# Shaping a nanobody against a MerR family regulator

The target was a MerR HTH family regulatory protein from Actinomycetes, possibly just one domain of it.

Target sequence: MKRSLLTAEEQTVRAALTTVEDVERVVLGMTQRDAKTRESRDLLCSVIDRTLKATPPVRPAVAARVLGLTEKTVRHWAKEGVLTLKQATPDSPKRLDPERLHEVLHLVRDLRAAGQTRGLLDEVWRRLNDQALLDREDLQESLAQMRRGEGAVLVARDDA

Starting nanobody (VHH): QVQLVESGGGVVQTGDSLMLSCTVSGHITSGAAVGWFRQTPRKQREFVAAIKPKFGSTIYGNSVKGRFTVSRDNAKNMVYLRMNSLKPEDTAVYFCAVNQGSLPSRYDPEQYDYWGQGTQVTVSS

Modelled complex:
Amino acid sequence: MKRSLLTAEEQTVRAALTTVEDVERVVLGMTQRDAKTRESRDLLCSVIDRTLKATPPVRPAVAARVLGLTEKTVRHWAKEGVLTLKQATPDSPKRLDPERLHEVLHLVRDLRAAGQTRGLLDEVWRRLNDQALLDREDLQESLAQMRRGEGAVLVARDDA
Amino acid sequence: QVQLVESGGGVVQTGDSLMLSCTVSGHITSGAAVGWFRQTPRKQREFVAAIKPKFGSTIYGNSVKGRFTVSRDNAKNMVYLRMNSLKPEDTAVYFCAVNQGSLPSRYDPEQYDYWGQGTQVTVSS
Repeated sequence: MKRSLLTAEEQTVRAALTTVEDVERVVLGMTQRDAKTRESRDLLCSVIDRTLKATPPVRPAVAARVLGLTEKTVRHWAKEGVLTLKQATPDSPKRLDPERLHEVLHLVRDLRAAGQTRGLLDEVWRRLNDQALLDREDLQESLAQMRRGEGAVLVARDDA
Repeated sequence: QVQLVESGGGVVQTGDSLMLSCTVSGHITSGAAVGWFRQTPRKQREFVAAIKPKFGSTIYGNSVKGRFTVSRDNAKNMVYLRMNSLKPEDTAVYFCAVNQGSLPSRYDPEQYDYWGQGTQVTVSS
């Protein structure tokens, strides 16, 4: 009984996140800056926003299954501020904001695909704040060269 | 659909502080970022700072880190840029802008769809 309910909740959350990801993929391909394209991006972003807002706050056990982490790790990430708690009162059950969960899932997936297995918390945190990219001086010069049509393949440098 | 109005610009002296305000009208998504950019006549638009108003997370450009602070007042639909220890090189037209959260970078001006008209900040020697 408990296992079946948890699986159904996981499936509901995954369906919402998959819908959001599909729309995000379309939006990422819409790079034109004219008014028609901007209006279309706004509409699709509104679909993303409504889909995530319609998703109930997520139990830590469900978030753990979605992220492929332990429930202990999920609770630790919430305490550190990487995941956002949604509680009506201090004694309410701890739930997680699905919008933040979605951001974190993207980062965890990308880091795992790149082979990152240690320091995942710190790297997710740094990416949520874009800090690693802004701290790279060599990347800033490469981006300037690309704007001038002198581009090279960008290689992100690991921060120590 | 989204409108942005900056205010608070002016002429100040080196070392002074100044606070800019950005009024955000219209609907922004929960994942949206409000960014501050600055422009001088002969240089490309430079990223200054950004905030995601729902969550309060902030990022800063390297040239302003430690001196500038971005904050928000969601009840008033406002975002602020507090600029301390101003230098002549901070002289620019400052713009606020909105990225509805669909595009991944908060520091790239090309990922912002809506822009204000700008406010001039001039820092005298």

The site was largely helical and rich in charge. The binder's CDR1 loop lay against target C45 and D49, while CDR2 met target E99, R100, E103 and D130. CDR3 reached both a greasy patch at target V27 and L28 and a charged cluster at R33, R38, R41 and D42.

Nothing was measured in the lab: every structure and every verdict came from computer prediction. Residues are numbered sequentially along each chain, with no antibody scheme. Edits always refer to the binder, and each design was made from and compared with the template, the best design up to that point.

## The charged cluster and the helical face

The first design combined F55D, Q111Y, D113Q and Y114R, and ranked far worse than the start, which remained the template. It had no reliable pose, leaving only the old contacts as a guide. Binder D113 had formed salt bridges with target R33 and R41, binder Y114 had hydrogen-bonded to target D42, and binder F55 had rested on target E99 and R100. Removing an acid and adding an arginine beside several target arginines may have been costly.

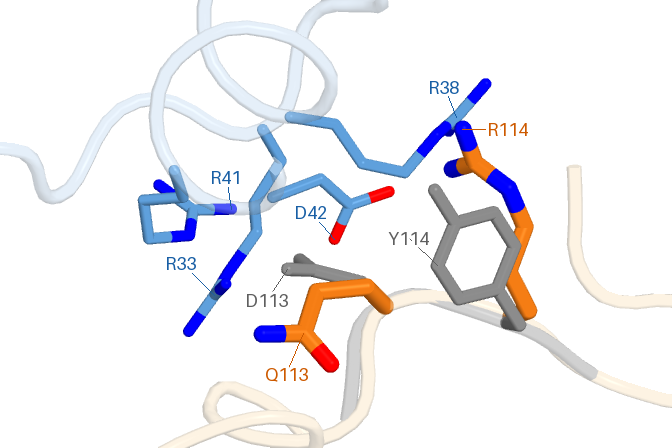
D113Q and Y114R near target R33, R38, R41 and D42, with old side chains gray, new ones orange and target residues blue. In every panel, a dashed line is a polar contact in that particular model; some don't hold up in repeat predictions, and the text doesn't count them.

S30D, S57N, G101M and S102F together were predicted to strengthen binding, and this design became the template. In a shifted pose, binder M101 covered target V27 and L28, and binder F102 settled against target I48, L52, E99 and H102. Binder D30 gained a salt bridge to target K53 despite nearby acids, while binder N57 hydrogen-bonded to target R100 and the L128 backbone. Burying more hydrophobic surface plausibly helped, though no edit could be credited alone.

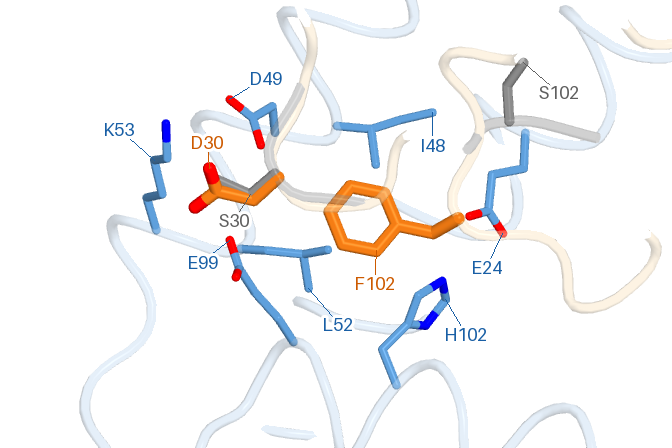
S102F and S30D with target I48, D49, L52, K53, E99 and H102.

A design with F55I and Y107V ranked worse and was set aside. The ring of binder F55 had spanned target D97, E99 and R100, but isoleucine only grazed E99. Valine lost the tyrosine's contacts with target Q131 and L134. Both smaller side chains left less surface in contact, a likely cause.

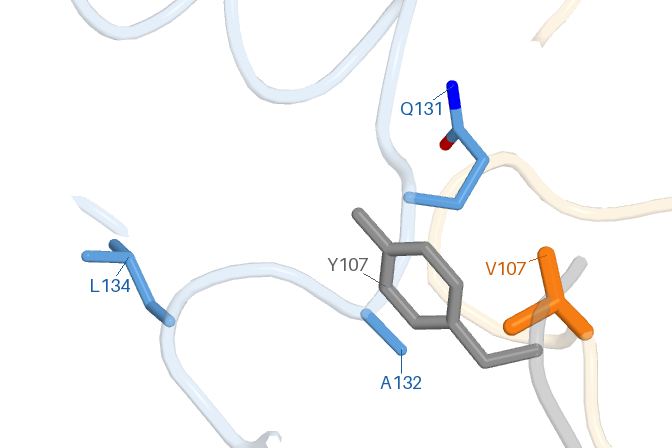
Y107V beside target Q131, A132 and L134.

F55G, R106L, Y107N and D113A were expected to reduce affinity sharply. The binder took a different pose, in which its positions 55, 106 and 107 held no lasting contact. Binder R106 had hydrogen-bonded to the backbone of target R127, and alanine could not replace the salt bridges of binder D113. The losses were too widespread to assign blame.

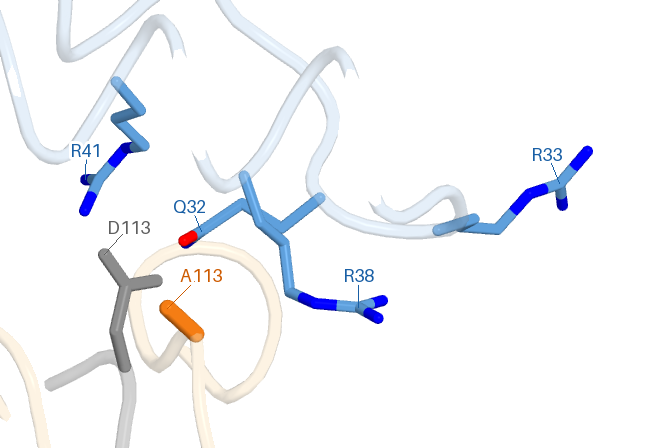
D113A near target Q32, R33, R38 and R41.

The combination K54L, R106Y, D113I and Y114K ranked far worse, with no dependable pose. It removed the charges that had paired binder K54 with target E99 and binder D113 with target R33 and R41. It also put a lysine where tyrosine had lain against target R38, so poorer charge matching was a reasonable suspect.

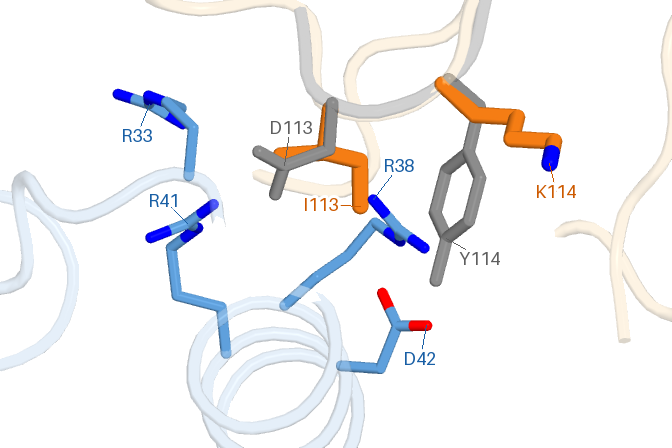
D113I and Y114K near target R33, R38, R41 and D42.

## CDR1, CDR2 and the region around target N129

D30E with I59Y was predicted to weaken binding, so the template stayed. Glutamate kept the backbone hydrogen bond to target D49 but lost the salt bridge to target K53: the same charge on a longer side chain did not make the same pairing. Tyrosine gave up isoleucine's contact with target Q131 and only brushed its new neighbours.

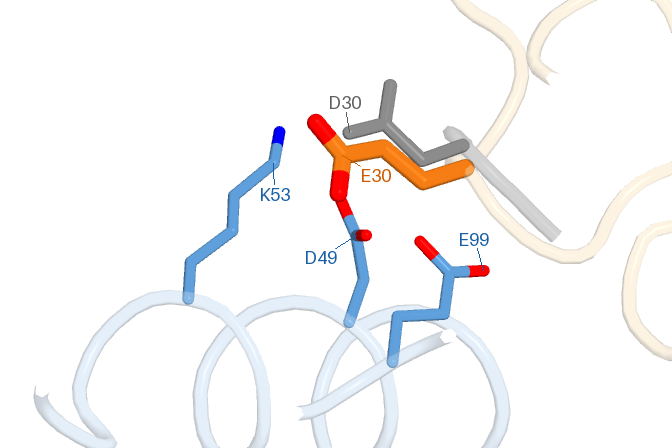
D30E among target D49, K53 and E99.

T58S and N99D ranked better and were carried forward. Threonine had hardly reached the target, whereas binder S58 hydrogen-bonded to target N129 and paired backbones with target D130. The backbone of binder Y60 also bonded to D130. Dropping threonine's methyl group may have let this strand approach more closely. Binder position 99 had no stable target contact before or after, so any contribution from it was unexplained.

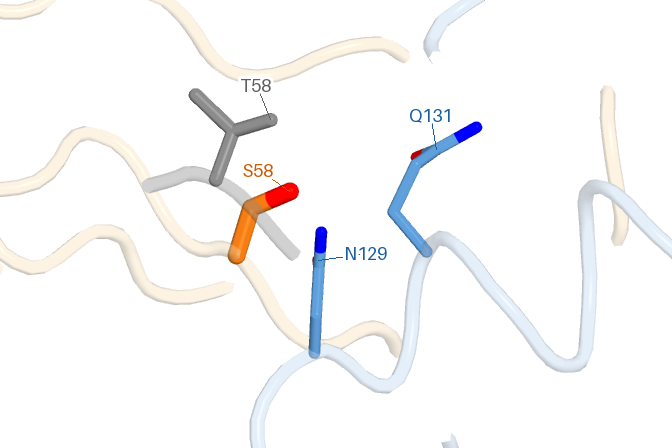
T58S beside target N129 and Q131.

Next came T29N, K52R, N57V and Y114N, which ranked far worse and gave no trustworthy pose. In the template, binder T29 had touched target C45 and D49, binder K52 had paired with target E103, and binder Y114 had lain on target R38 and D42. Valine also lacked the amide with which binder N57 bonded to target R100 and L128. Any of these changes could have mattered.

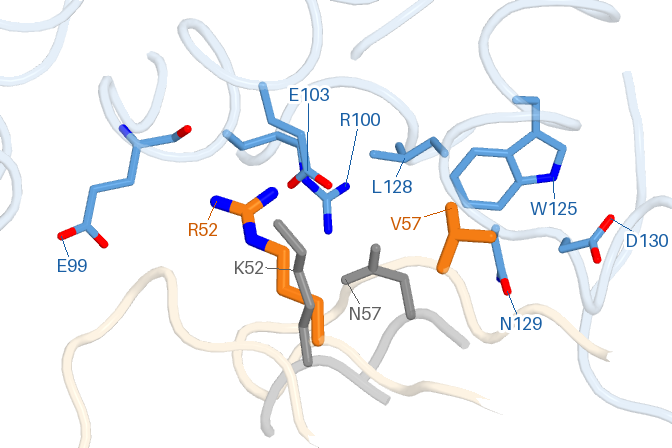
N57V and K52R near target R100, E103, L128 and N129.

## The middle of CDR3

On its own, L103K was expected to reduce affinity, and leucine was retained. Binder L103 had touched target L28 and H106, while lysine kept only L28. As the pose moved, binder S58 also lost its backbone pairing with target D130. A charged tip probably suited this partly hydrophobic spot poorly.

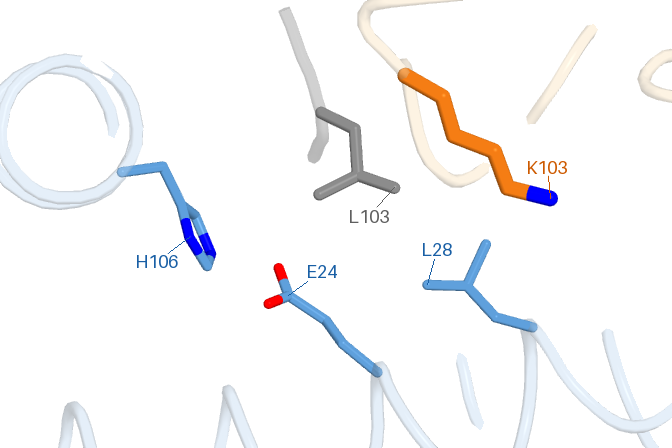
L103K with target E24, L28 and H106.

The single edit S105P was predicted to strengthen binding and entered the template. Serine had made no persistent contact, but proline rested on target L128. Binder F102 gained a backbone hydrogen bond to target H102, and framework K65 gained a salt bridge to target D130, although binder L103 left target L28. Proline restricts the backbone, so it may have steadied the loop as well as adding contact.

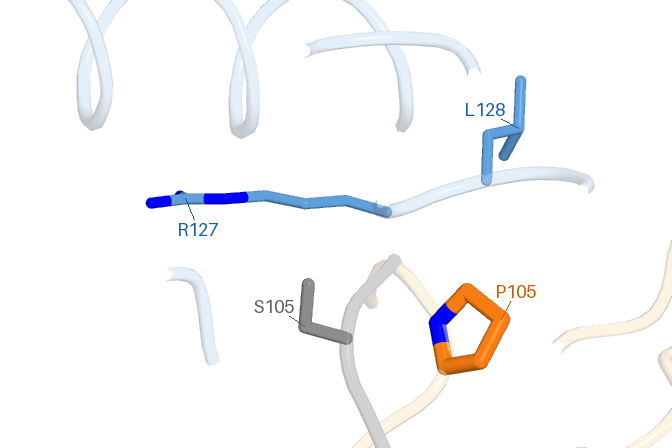
S105P beside target R127 and L128.

D30Y, I59N, L103Y and P104W together ranked far worse. Tyrosine at binder position 30 lost the salt bridge to target K53, and asparagine no longer covered target L128 and D130. Binder Y103 reached target L28 and H106, but tryptophan made only glancing contacts where proline had fitted against target H106 and L107. Binder S58 also lost its backbone bonds, suggesting that the added bulk may have displaced the binder.

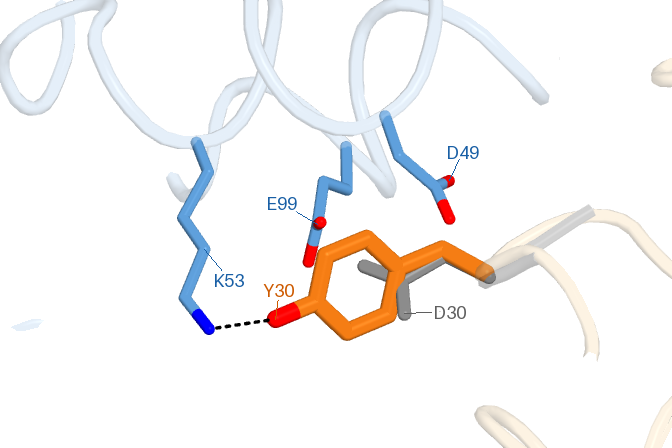
D30Y near target D49, K53 and E99.

## The acidic patch at target E99 and E103

A large drop in affinity was expected for K52R with K54P. Arginine preserved the salt bridge to target E103, but proline could not keep lysine's bridge to target E99, and binder N57 lost its hydrogen bond to target R100. Losing a charge while constraining the CDR2 backbone made proline the likelier culprit, although neither edit was tried alone.

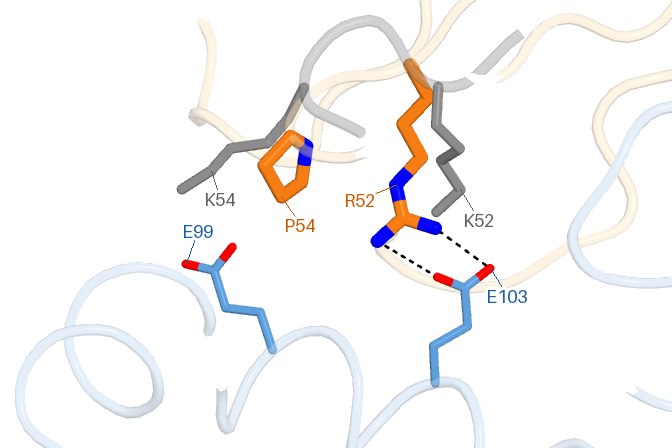
K52R and K54P facing target E99 and E103.

F55S and Y114F were predicted to weaken binding greatly. Serine scarcely met target R100, where phenylalanine had covered D97, E99 and R100, and binder K54 lost its salt bridge to E99. Without its hydroxyl, binder residue 114 still touched target D42 but no longer hydrogen-bonded to it or lay on R38. Either loss could have contributed.

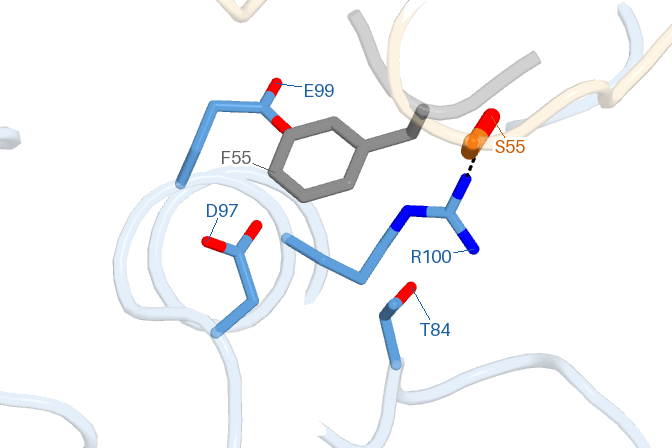
F55S near target T84, D97, E99 and R100.

## Around target R127 and L128, and across the site

P105E with Y107I ranked about level, leaving the template unchanged. Glutamate exchanged proline's contact with target L128 for a salt bridge to target R127, while binder F102 lost its hold on target H102. These changes may have cancelled out. Binder Y107 had by then only skimmed target R126, and isoleucine made no lasting contact.

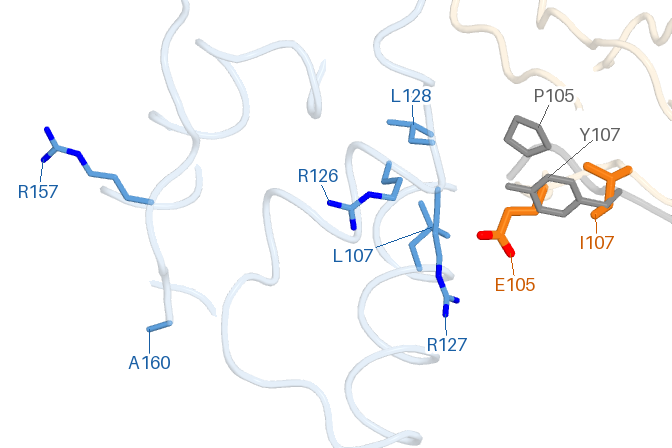
P105E and Y107I near target R126, R127 and L128.

I59F and P104Y left predicted affinity roughly unchanged and were not adopted. Phenylalanine still lay on target L128, and tyrosine traded target H106 and L107 for a hydrogen bond to target D110. In the shifted pose, binder M101 gained target I48, but binder K54 lost its salt bridge. The new contacts seemed to replace old ones without adding to them.

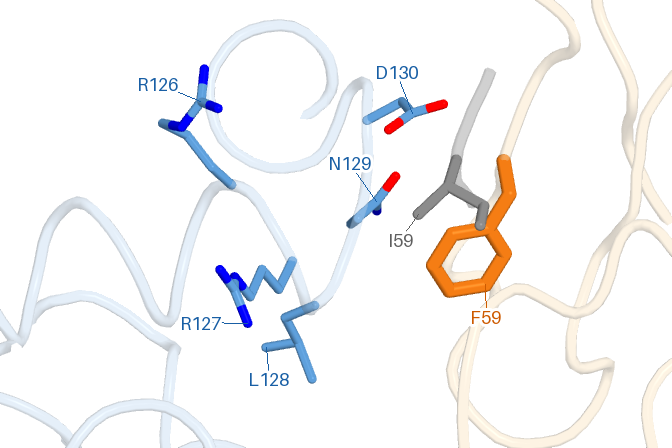
I59F beside target R127, L128, N129 and D130.

The design carrying T29H, F55N, P104N and Y107V ranked far worse, and no pose could be assigned with confidence. Histidine brought extra bulk where threonine had fitted against target C45 and D49. Polar asparagines replaced the rings that had covered target D97, E99 and R100 on one side and H106 and L107 on the other, plausibly weakening both patches.

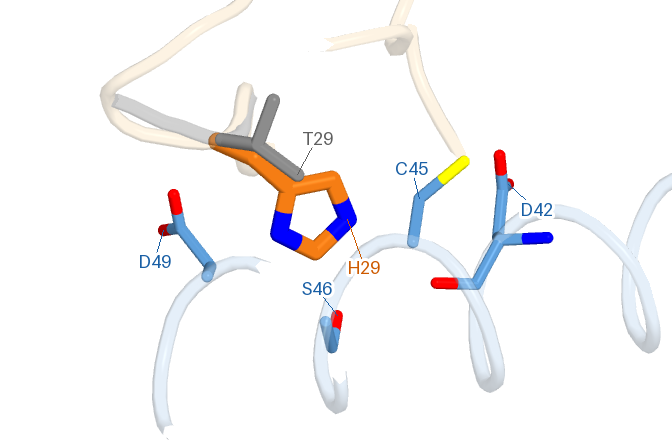
T29H near target D42, C45, S46 and D49.

Y107M alone made little difference to the ranking, and tyrosine stayed. Its faint contact with target R126 disappeared, and methionine found no steady partner. In this template, the position appeared to contribute little.

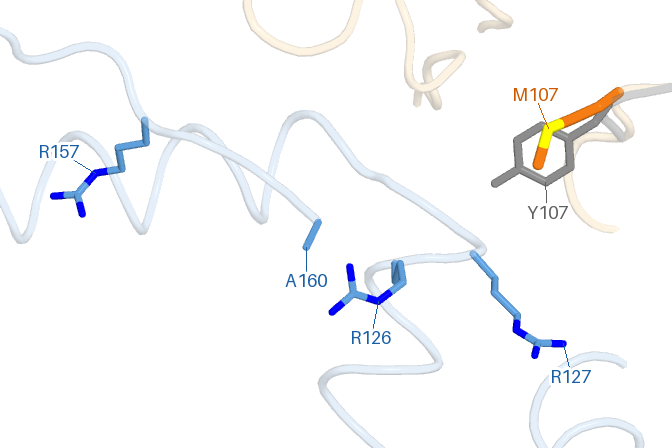
Y107M near target R126, R127, R157 and A160.

F55Y with N57I was expected to reduce affinity substantially and was not kept. Tyrosine hydrogen-bonded to target E99 but lost phenylalanine's broad packing. Isoleucine could not reproduce asparagine's bonds to target R100 and L128, and the backbone bonds from binder S58 and Y60 to target N129 and D130 vanished too. The CDR2 contacts seemed to depend on one another.

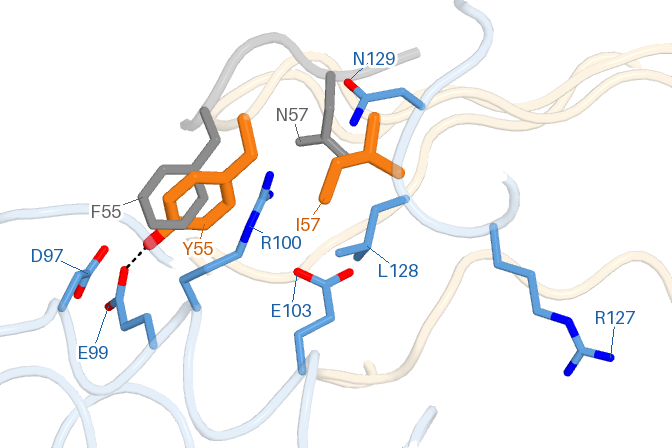
F55Y and N57I with target D97, E99, R100, L128 and N129.

## What this target wants

The best design carried S30D, S57N, T58S, N99D, G101M, S102F and S105P. It ranked far better than the start and had a confidently predicted interface.

Final sequence: QVQLVESGGGVVQTGDSLMLSCTVSGHITDGAAVGWFRQTPRKQREFVAAIKPKFGNSIYGNSVKGRFTVSRDNAKNMVYLRMNSLKPEDTAVYFCAVDQMFLPPRYDPEQYDYWGQGTQVTVSS

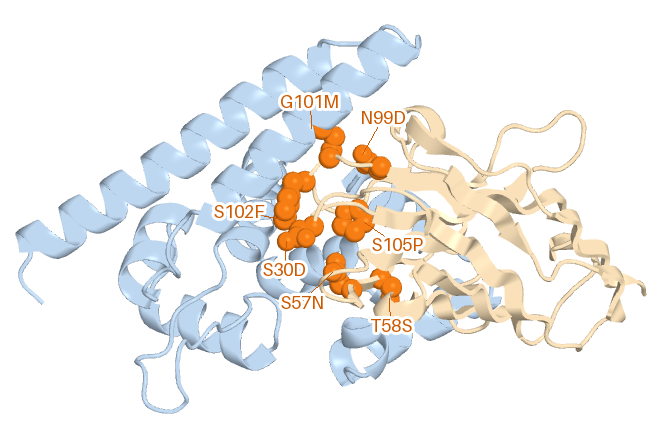
The final complex, with the target pale blue, the binder pale orange and side chains that differ from the start as orange spheres.

The predictions favored a hydrophobic middle in CDR3: binder M101 on target V27 and L28, F102 against target I48, L52 and H102, L103 and P104 on target H106, and P105 on target L128. Binder position 105 also tolerated glutamate in one design, and position 107 was permissive in the final template.

Around this core, they favored matched charges: binder D30 with target K53, binder K52 and K54 with target E103 and E99, and binder D113 with target R33 and R41. CDR2 did best with phenylalanine at 55, a hydrogen-bonding asparagine at 57 and a small serine at 58, placing its backbone against target N129 and D130. Binder Y114 supplied both a ring for target R38 and a hydroxyl for target D42.

The predictions argued against lysine at binder position 103, hydrophobic replacements for N57, and giving up the salt bridges of D30, K54 or D113. Every design that replaced binder F55 or Y114 also ranked worse. Of these warnings, only the one at position 103 rested on an isolated edit, while the rest were inferred from combinations.